Mutating a nanobody against a bacterial putative zinc ribbon domain-containing protein

Target sequence: MADKCPSCGSCGMPLEKPEDFALGDVTRAYCRYCTDARGELLPYEQVLETNTRYYVQSQGITPDAATRLAQALLADMPAWRGRH

Starting nanobody (VHH): EVQLLESGGGEVQPGGSLRLSCAASGFTISNYLMSWYRQAPGKQREWVSTIIRSGTTVYAESVKGRFTISRDNAKNTLYLQMSSLRAEDTAVYYCAKEKNFFGSLDGSPDENLYWGQGTLVTVKP

The predicted pose of the binder on its target:
Amino acid sequence: MADKCPSCGSCGMPLEKPEDFALGDVTRAYCRYCTDARGELLPYEQVLETNTRYYVQSQGITPDAATRLAQALLADMPAWRGRH
Amino acid sequence: EVQLLESGGGEVQPGGSLRLSCAASGFTISNYLMSWYRQAPGKQREWVSTIIRSGTTVYAESVKGRFTISRDNAKNTLYLQMSSLRAEDTAVYYCAKEKNFFGSLDGSPDENLYWGQGTLVTVKP
Repeated sequence: MADKCPSCGSCGMPLEKPEDFALGDVTRAYCRYCTDARGELLPYEQVLETNTRYYVQSQGITPDAATRLAQALLADMPAWRGRH
Repeated sequence: EVQLLESGGGEVQPGGSLRLSCAASGFTISNYLMSWYRQAPGKQREWVSTIIRSGTTVYAESVKGRFTISRDNAKNTLYLQMSSLRAEDTAVYYCAKEKNFFGSLDGSPDENLYWGQGTLVTVKP
């Protein structure tokens, strides 16, 4: 049986290793990239900006396409569903 | 071991169609963002399309309305249906396993991003 990988409730990142989790704590619902230094979920606009910037900077896609991708990803997530 | 194997490339006349496949092994494609990229000779690699975990699709403007990304989770396979092909679509097409995090503050590519070997699509003049 293929194991289901837990995922970040904010951005959907697969949480494969303890360091992927907020504060390295495998009991947390969010990844280290969607949380602040105290492990608290960042505001939506900041999560959106960071995810958009990642695609622009690391994958070379246009800002408009990166924004659409990030918005589509976040809209389906438990943390953001129905709120933006 | 993560492996991505693209197939389905070939030569086609302008206005023609091709379907690319990407057989994945070593991971479950529905857990990740899966993308197609392409690289034409002498040009930088360019993003084509992404399917996110929920099944929502996003496209580069240059291919929107002509290309369709999809996946078959039971076969662990990603697809790109290409239609209305043009000369500028000539490129090597790559399947990519994206890491679903967008939070790298330094902007460096994640070392876990994986690419296939590519499949060549040539649209004849």

The site on the zinc ribbon protein comprised a loop at C11–P14, nearby Y33, and helical stretches at T50–Q59 and A65–D76, linked by a loop carrying I61. The starting nanobody set CDR2 against target L69, A72 and L73, its framework against target Q59, I61 and A65, and CDR3 against the region around target M13 and N51.

Residues are numbered sequentially along each chain, not by an antibody scheme. All structures and outcomes here are computed predictions, plausible but untested by experiment. Each variant was made from the baseline, the best design up to that point.

1. F101L/G107N/P109D changed three CDR3 residues, of which only F101 had steady contacts, with target M13 and Y33. Predicted binding was about the same, and the starting design remained the baseline. L101 lay against target N51, Y55 and L73, while N107 and D109 found no partner. One hydrophobic contact patch may simply have replaced another.

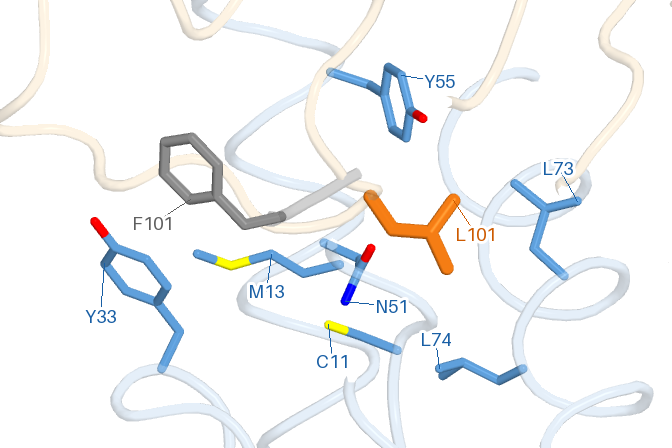
F101L, with the old side chain in gray, the new one in orange, and target residues including M13, Y33, Y55 and L73 in blue. These views use one predicted model apiece and draw its polar contacts as dashes; some don't hold up in repeat predictions, and the text doesn't count them.

2. Y32W/R53K/F102I altered all three CDRs. Y32 had touched target P14 and hydrogen-bonded to E16, R53 had bonded to target S7, and F102 had rested on target T50 and N51. The variant was predicted to bind much like the baseline and was set aside. Both hydrogen bonds disappeared, while I102 met target C11, Y33 and N51. Those bonds were probably worth little, unless the new packing offset their loss.

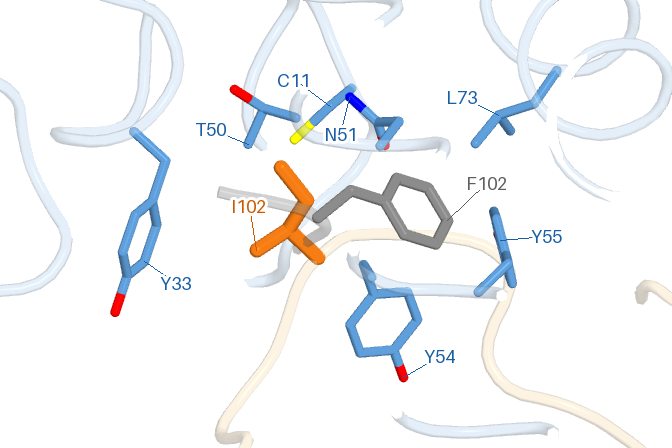
F102I among target C11, Y33, T50 and N51.

3. R53Q/N100I/P109M replaced R53, bonded to target S7, N100, which touched target G12 and M13 and bonded to the G12 backbone, and the unengaged P109. Predicted affinity hardly moved, so the baseline stood. I100 covered target C11–M13, M109 reached target Y54 and S58, and Q53 only grazed the surface. Added nonpolar contact may have balanced the lost hydrogen bonds.

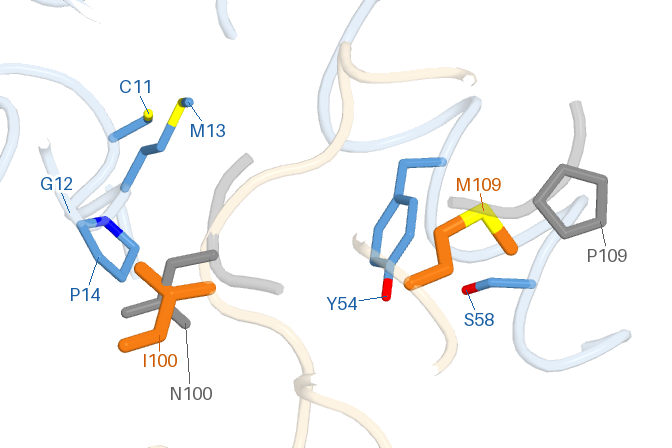
N100I and P109M with target C11–P14, Y54 and S58.

4. Before V58F/S104F/D106P, V58 touched target L69, S104 skimmed target Y33 and Y54, and D106 had no steady partner. This variant was predicted to bind more tightly and became the baseline. The nanobody shifted, giving up its bonds to target E16 and S7. F58 spanned target R68 and L69, F104 nestled among target C11, M13, Y33 and T50, and P106 brushed target S58. The aromatic rings plausibly buried more surface and proline may have stiffened the loop, but no mutation was tested alone.

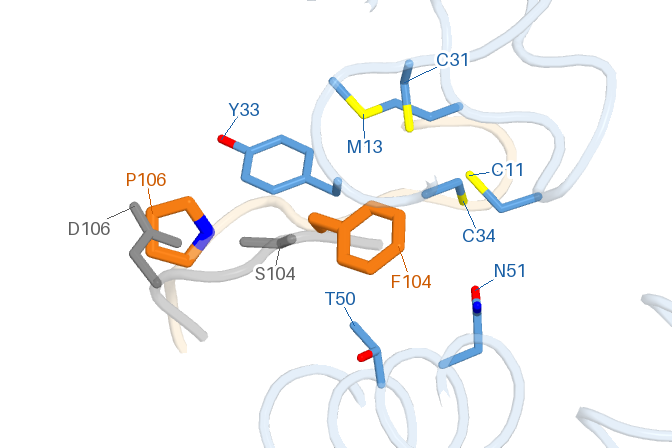
S104F and D106P near target C11, M13, Y33 and T50, with the old binder overlaid on the new pose.

5. F101L/F102Y/S108N replaced F102, seated against target C11, G12, N51 and L73, along with F101 and S108, which only grazed target G12–P14 and S58 respectively. No real change in binding was predicted, and the mutations were dropped. Y102 lay along target G12–P14, while L101 and N108 made no lasting contact. The ring at 102 seemed able to use alternative surfaces.

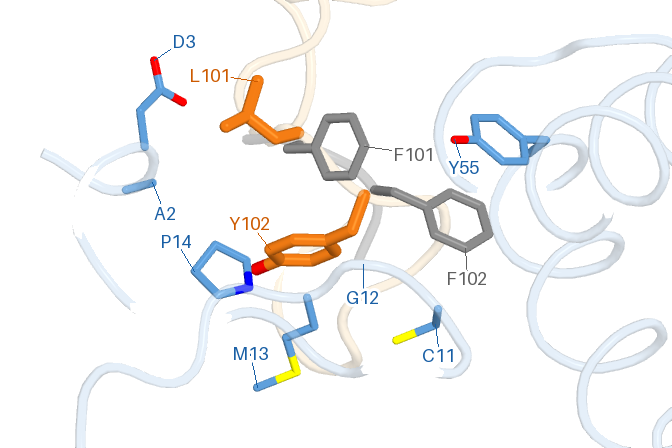
F102Y and F101L near target C11–P14 and Y55.

6. In T50Y/F58M/G107V, the affected residues were binder T50, on target L69, F58, on target R68 and L69, and G107, whose backbone bonded to target S58. Predicted binding was far weaker, and the baseline was kept. Y50 touched target L69 and bonded to its backbone, M58 held only target R68, and V107 leaned on target S58. Binder L33 lost target Y55 and binder I52 lost target L69, so the bulky tyrosine may have disturbed its neighbours.

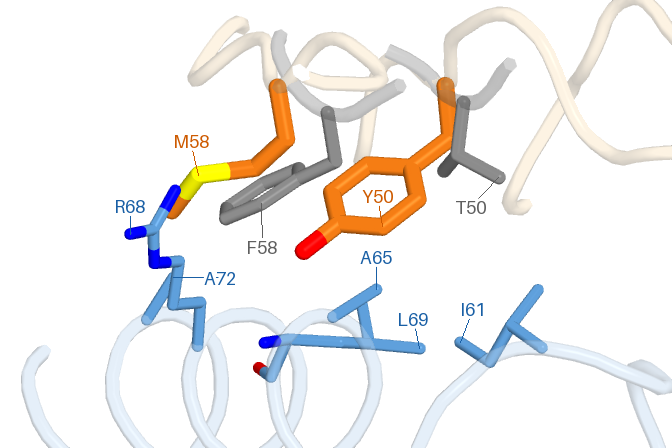
F58M and T50Y facing target A65, R68, L69 and A72.

7. I52V/P109A/N112D changed I52, which sat on target L69, A72 and L73, P109, on target S58 and Q59, and N112, at the edge of target S58. The variant was predicted to bind far more weakly and was discarded. It could not be placed reliably on the target, so contacts offered no explanation. Trimming two nonpolar side chains at the interface was one possible cause.

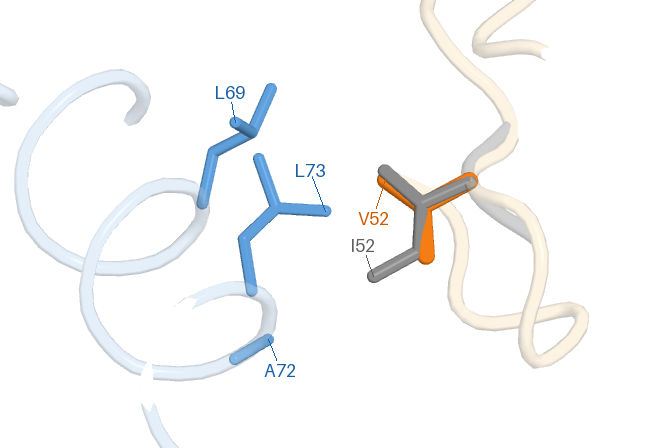
I52V beside target L69, A72 and L73, with the variant overlaid on the earlier pose.

8. L33K/I52R/F102L replaced L33, against target Y55 and L69, I52, against target L69, A72 and L73, and F102, against target C11, G12, N51 and L73. Much weaker binding was predicted, leaving the baseline in place. No dependable binding arrangement emerged. Burying a charge costs its interactions with water, so lysine and arginine probably suited this hydrophobic face poorly.

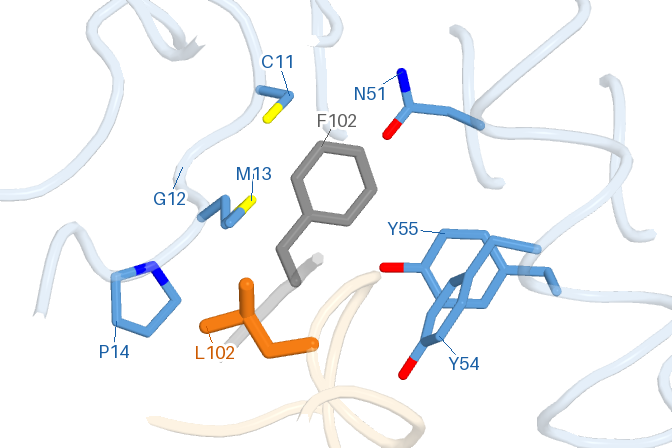
F102L near target C11, G12, N51 and Y55, with the variant overlaid on the earlier pose.

9. T50L/F58Y/F102V altered binder T50 and F58, which shared target L69, and F102, which bridged the target's C11 loop and helices. Predicted affinity fell sharply, and nothing was carried forward. The modelled complex was too uncertain to read contacts from. As in variant 6, a larger residue at binder position 50 might have crowded the interface, though both variants also changed F58.

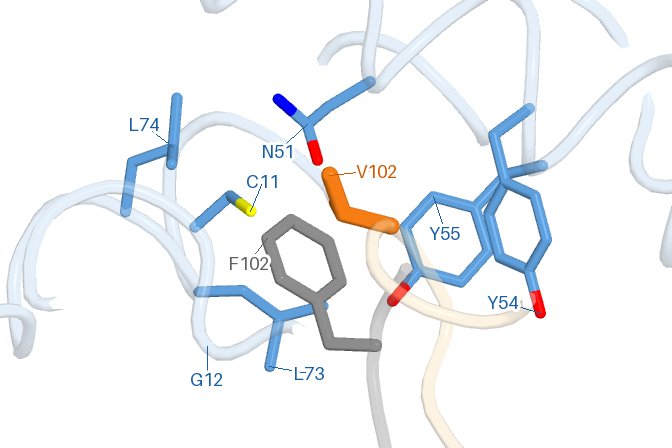
F102V near target C11, N51 and L73, with the variant overlaid on the earlier pose.

10. F102N/P106N/G107Y exchanged the same bridging F102, plus P106 and G107, which respectively grazed and bonded to target S58. The variant was predicted to bind about as tightly as the baseline, which was retained. N102 and Y107 scarcely reached the target, but the N106 backbone took over the bond to target S58, and binder E98 bonded to target Y54. The ring at 102 appeared dispensable in this setting.

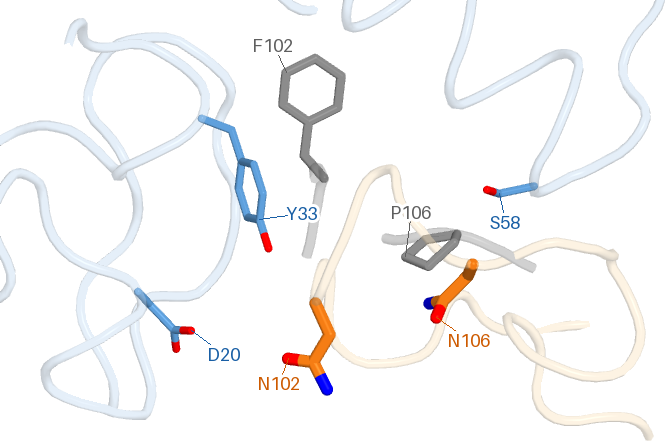
F102N and P106N with target D20, Y33 and S58, the old binder overlaid on the new pose.

11. F58V/F102M/F104S changed F102 again and restored two starting residues, removing F58 from target R68 and L69 and F104 from target C11, M13, Y33 and T50. Binding was predicted to be weaker, so the baseline stayed. In a shifted pose, V58 touched target A72, M102 target Y33 and T50, and S104 target Y54. This suggested that one or both rings added in variant 4 had mattered, although F102M clouded the comparison.

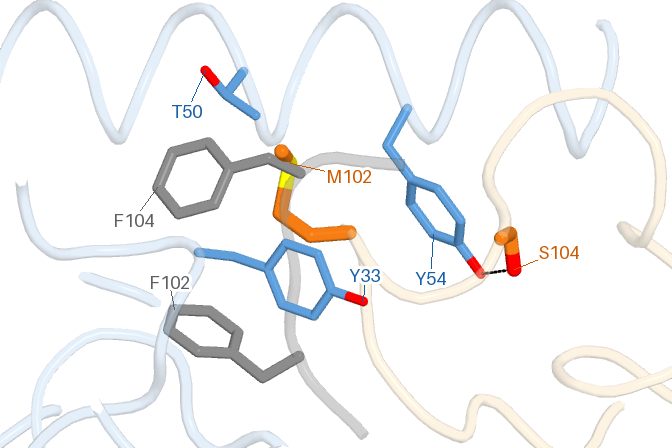
F102M and F104S with target Y33, T50 and Y54, the old binder overlaid on the new pose.

12. Ahead of E98M/G107D/L113N, E98 brushed target Q59, L113 rested on it, and the G107 backbone bonded to target S58. Tighter binding was predicted, and all three mutations entered the baseline. M98 lay against target Y55 and Q59, binder N113 and Y37 bonded to that glutamine, and D107 skimmed target Q57. Binder F104 let go of target Y33 and T50. Methionine likely suited the tyrosine ring better than a carboxylate did, while asparagine offered the glutamine a polar partner.

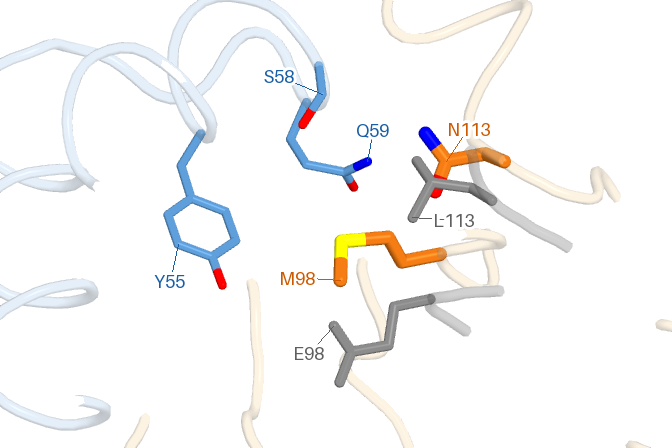
E98M and L113N beside target Y55, S58 and Q59.

13. K99M/G103M/S108D replaced the unengaged K99, G103, whose backbone bonded to target Y33, and S108, which grazed target Q57 and S58. The variant was predicted to bind more weakly and was not kept. M103 reached target Y33, C34, V47 and T50, the M99 backbone bonded to target Y55, and D108 was free. However, the pose shifted, and binder Y37 lost packing and a hydrogen bond at target Q59. The new contacts may have come at the expense of more useful ones.

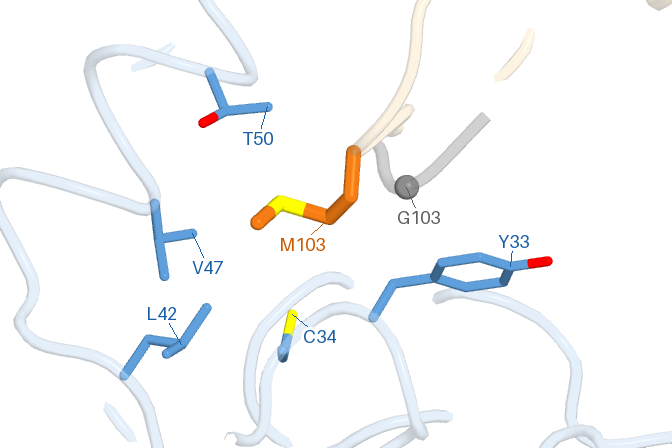
G103M among target Y33, C34, V47 and T50, with the old binder overlaid on the new pose.

14. I52V/M98S/P109L changed I52, on target L69, A72 and L73, M98, on target Y55 and Q59, and P109, on target S58 and Q59. A large loss of affinity was predicted, and the baseline held. V52 no longer reached target A72, S98 made only glancing contact, and L109 kept just target Q59. Shorter side chains at 52 and 98 probably left the interface underfilled, consistent with the other I52V result in variant 7.

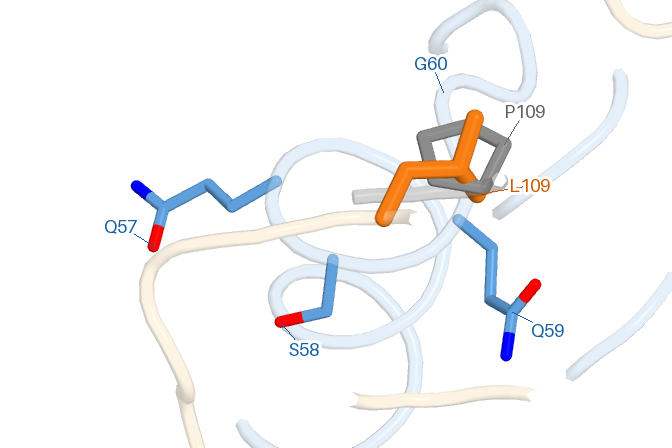
P109L next to target Q57–G60.

15. T57K/K99M/N100R replaced two residues without steady contacts and N100, whose backbone bonded to target Y54. Predicted to bind more tightly, this variant became the baseline. R100 lay on target L73 and bonded to the backbones of target C11 and L73, the M99 backbone bonded to target Y54, and K57 stayed free. Binder M98 gained target I61, while binder L33, T50 and I52 left target L69. Arginine's reach and hydrogen-bond donors plausibly tied the target's loop and helix together, though its contribution was not isolated.

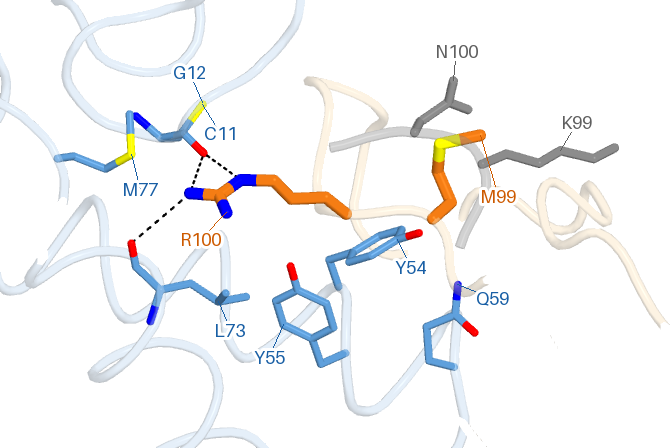
N100R and K99M with target C11, Y54 and L73, the old binder overlaid on the new pose.

16. L33M/M98Y/D107Y altered L33, on target Y55 and L73, M98, on target Y55, Q59 and I61, and D107, at the fringe of target Q57. The prediction was for far weaker binding, and the baseline was unchanged. In the shifted complex, M33 touched target Y55 and L69 and the Y107 backbone bonded to target S58, but Y98 had no steady contact. Binder M99 and F101 lost their backbone bonds. A rigid ring may not have fitted where flexible methionine had.

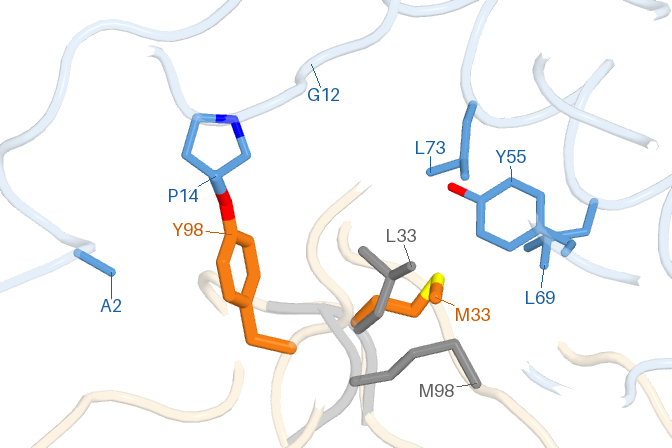
M98Y and L33M with target Y55, L69 and L73, the old binder overlaid on the new pose.

17. R100K/G103R/P106L replaced R100, bridging target C11 and L73, G103, lightly touching target M13 and Y33, and P106, backbone-bonded to target S58. Predicted binding weakened, and the variant was dropped. K100 and L106 made only marginal contact, although R103 settled against target C11, Y33, T50 and N51. Lysine kept the charge but not the bridge, suggesting that arginine's branched hydrogen-bonding group mattered.

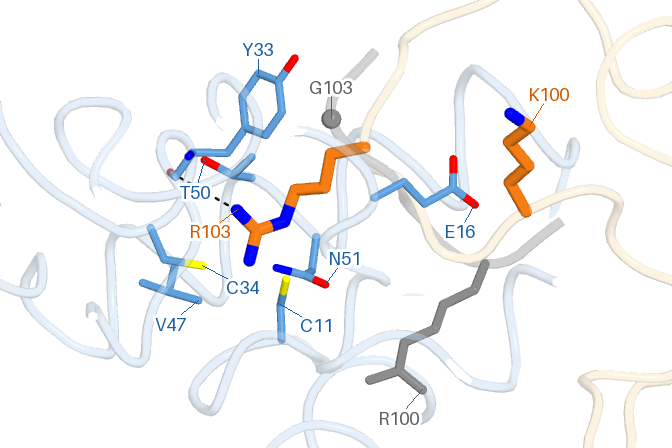
R100K and G103R near target C11, E16, Y33 and T50, with the old binder overlaid on the new pose.

18. F58G/F102N/P106E took F58 from target R68 and L69, F102 from target M13, and P106 from its bond to target S58. This variant was predicted to bind much more weakly and was set aside. G58 had no steady contact, N102 met target Y54, and E106 grazed target Q57. The pose moved, separating binder L33 from target Y55. Since variant 10 had tolerated changes at 102 and 106, losing the F58 ring seemed the likeliest cause.

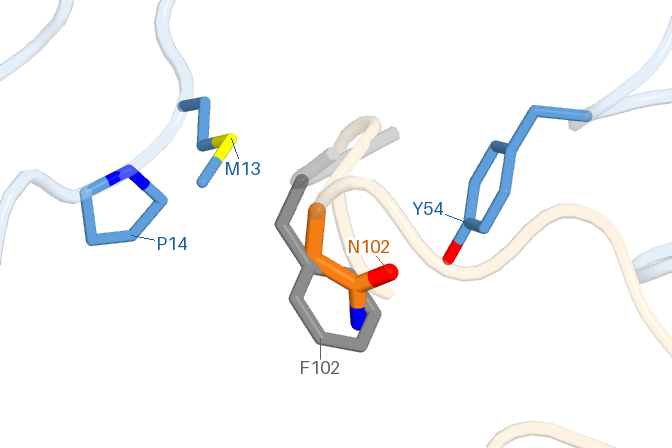
F102N with target M13, P14 and Y54.

19. R100Y/G103E/P106L again changed the arginine linking target C11 and L73, the glycine near target M13 and Y33, and the proline bonded to target S58. Weaker binding was predicted, so the baseline remained. Y100 only brushed target Y54, Y55 and L73, and neither E103 nor L106 held a contact. Loss of the arginine's bonds fitted this result and variant 17, but both also replaced G103 and P106.

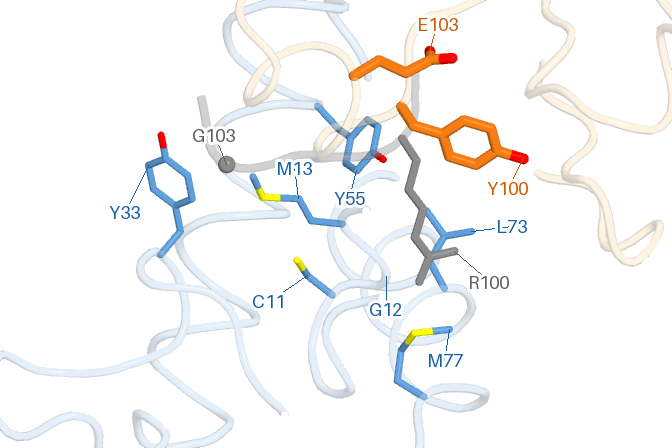
R100Y and G103E near target C11, Y33, Y55 and L73.

The best design was variant 15, which combined V58F/S104F/D106P, E98M/G107D/L113N and T57K/K99M/N100R. It was predicted to bind far more tightly than the starting nanobody, with moderate confidence in the modelled interface.

Final sequence: EVQLLESGGGEVQPGGSLRLSCAASGFTISNYLMSWYRQAPGKQREWVSTIIRSGTKFYAESVKGRFTISRDNAKNTLYLQMSSLRAEDTAVYYCAKMMRFFGFLPDSPDENNYWGQGTLVTVKP

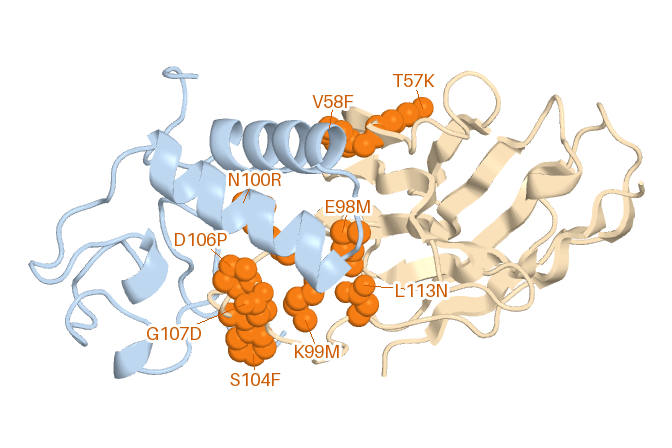
The final complex, with the target in pale blue, the binder in pale orange, and side chains that differ from the start as orange spheres.

The predictions favored hydrophobic cover for the target's helices: binder L33 on target Y55 and L73, W47 on target I61 and A65, I52 on target L73, an aromatic F58 on target R68 and L69, and a flexible M98 on target Y55, Q59 and I61. Around that core they favored well-placed polar groups, with R100 reaching the backbones of target C11 and L73, and Y37 and N113 bonding to target Q59. Binder F101 lay along the target's T50–Y55 stretch, and the CDR3 backbone bonded to target Y54, Y55 and S58. Binder position 102 tolerated varied side chains, and F104 was no longer a main contact by the end.

The predictions disfavored variants with positive charges at binder positions 33 and 52, a shorter side chain at 52, extra bulk at 50, serine or tyrosine at 98, or replacements for F58, R100 or G103. Because mutations always came in groups, these preferences were inferred from combinations, in which new contacts often failed to make up for disturbing the existing core.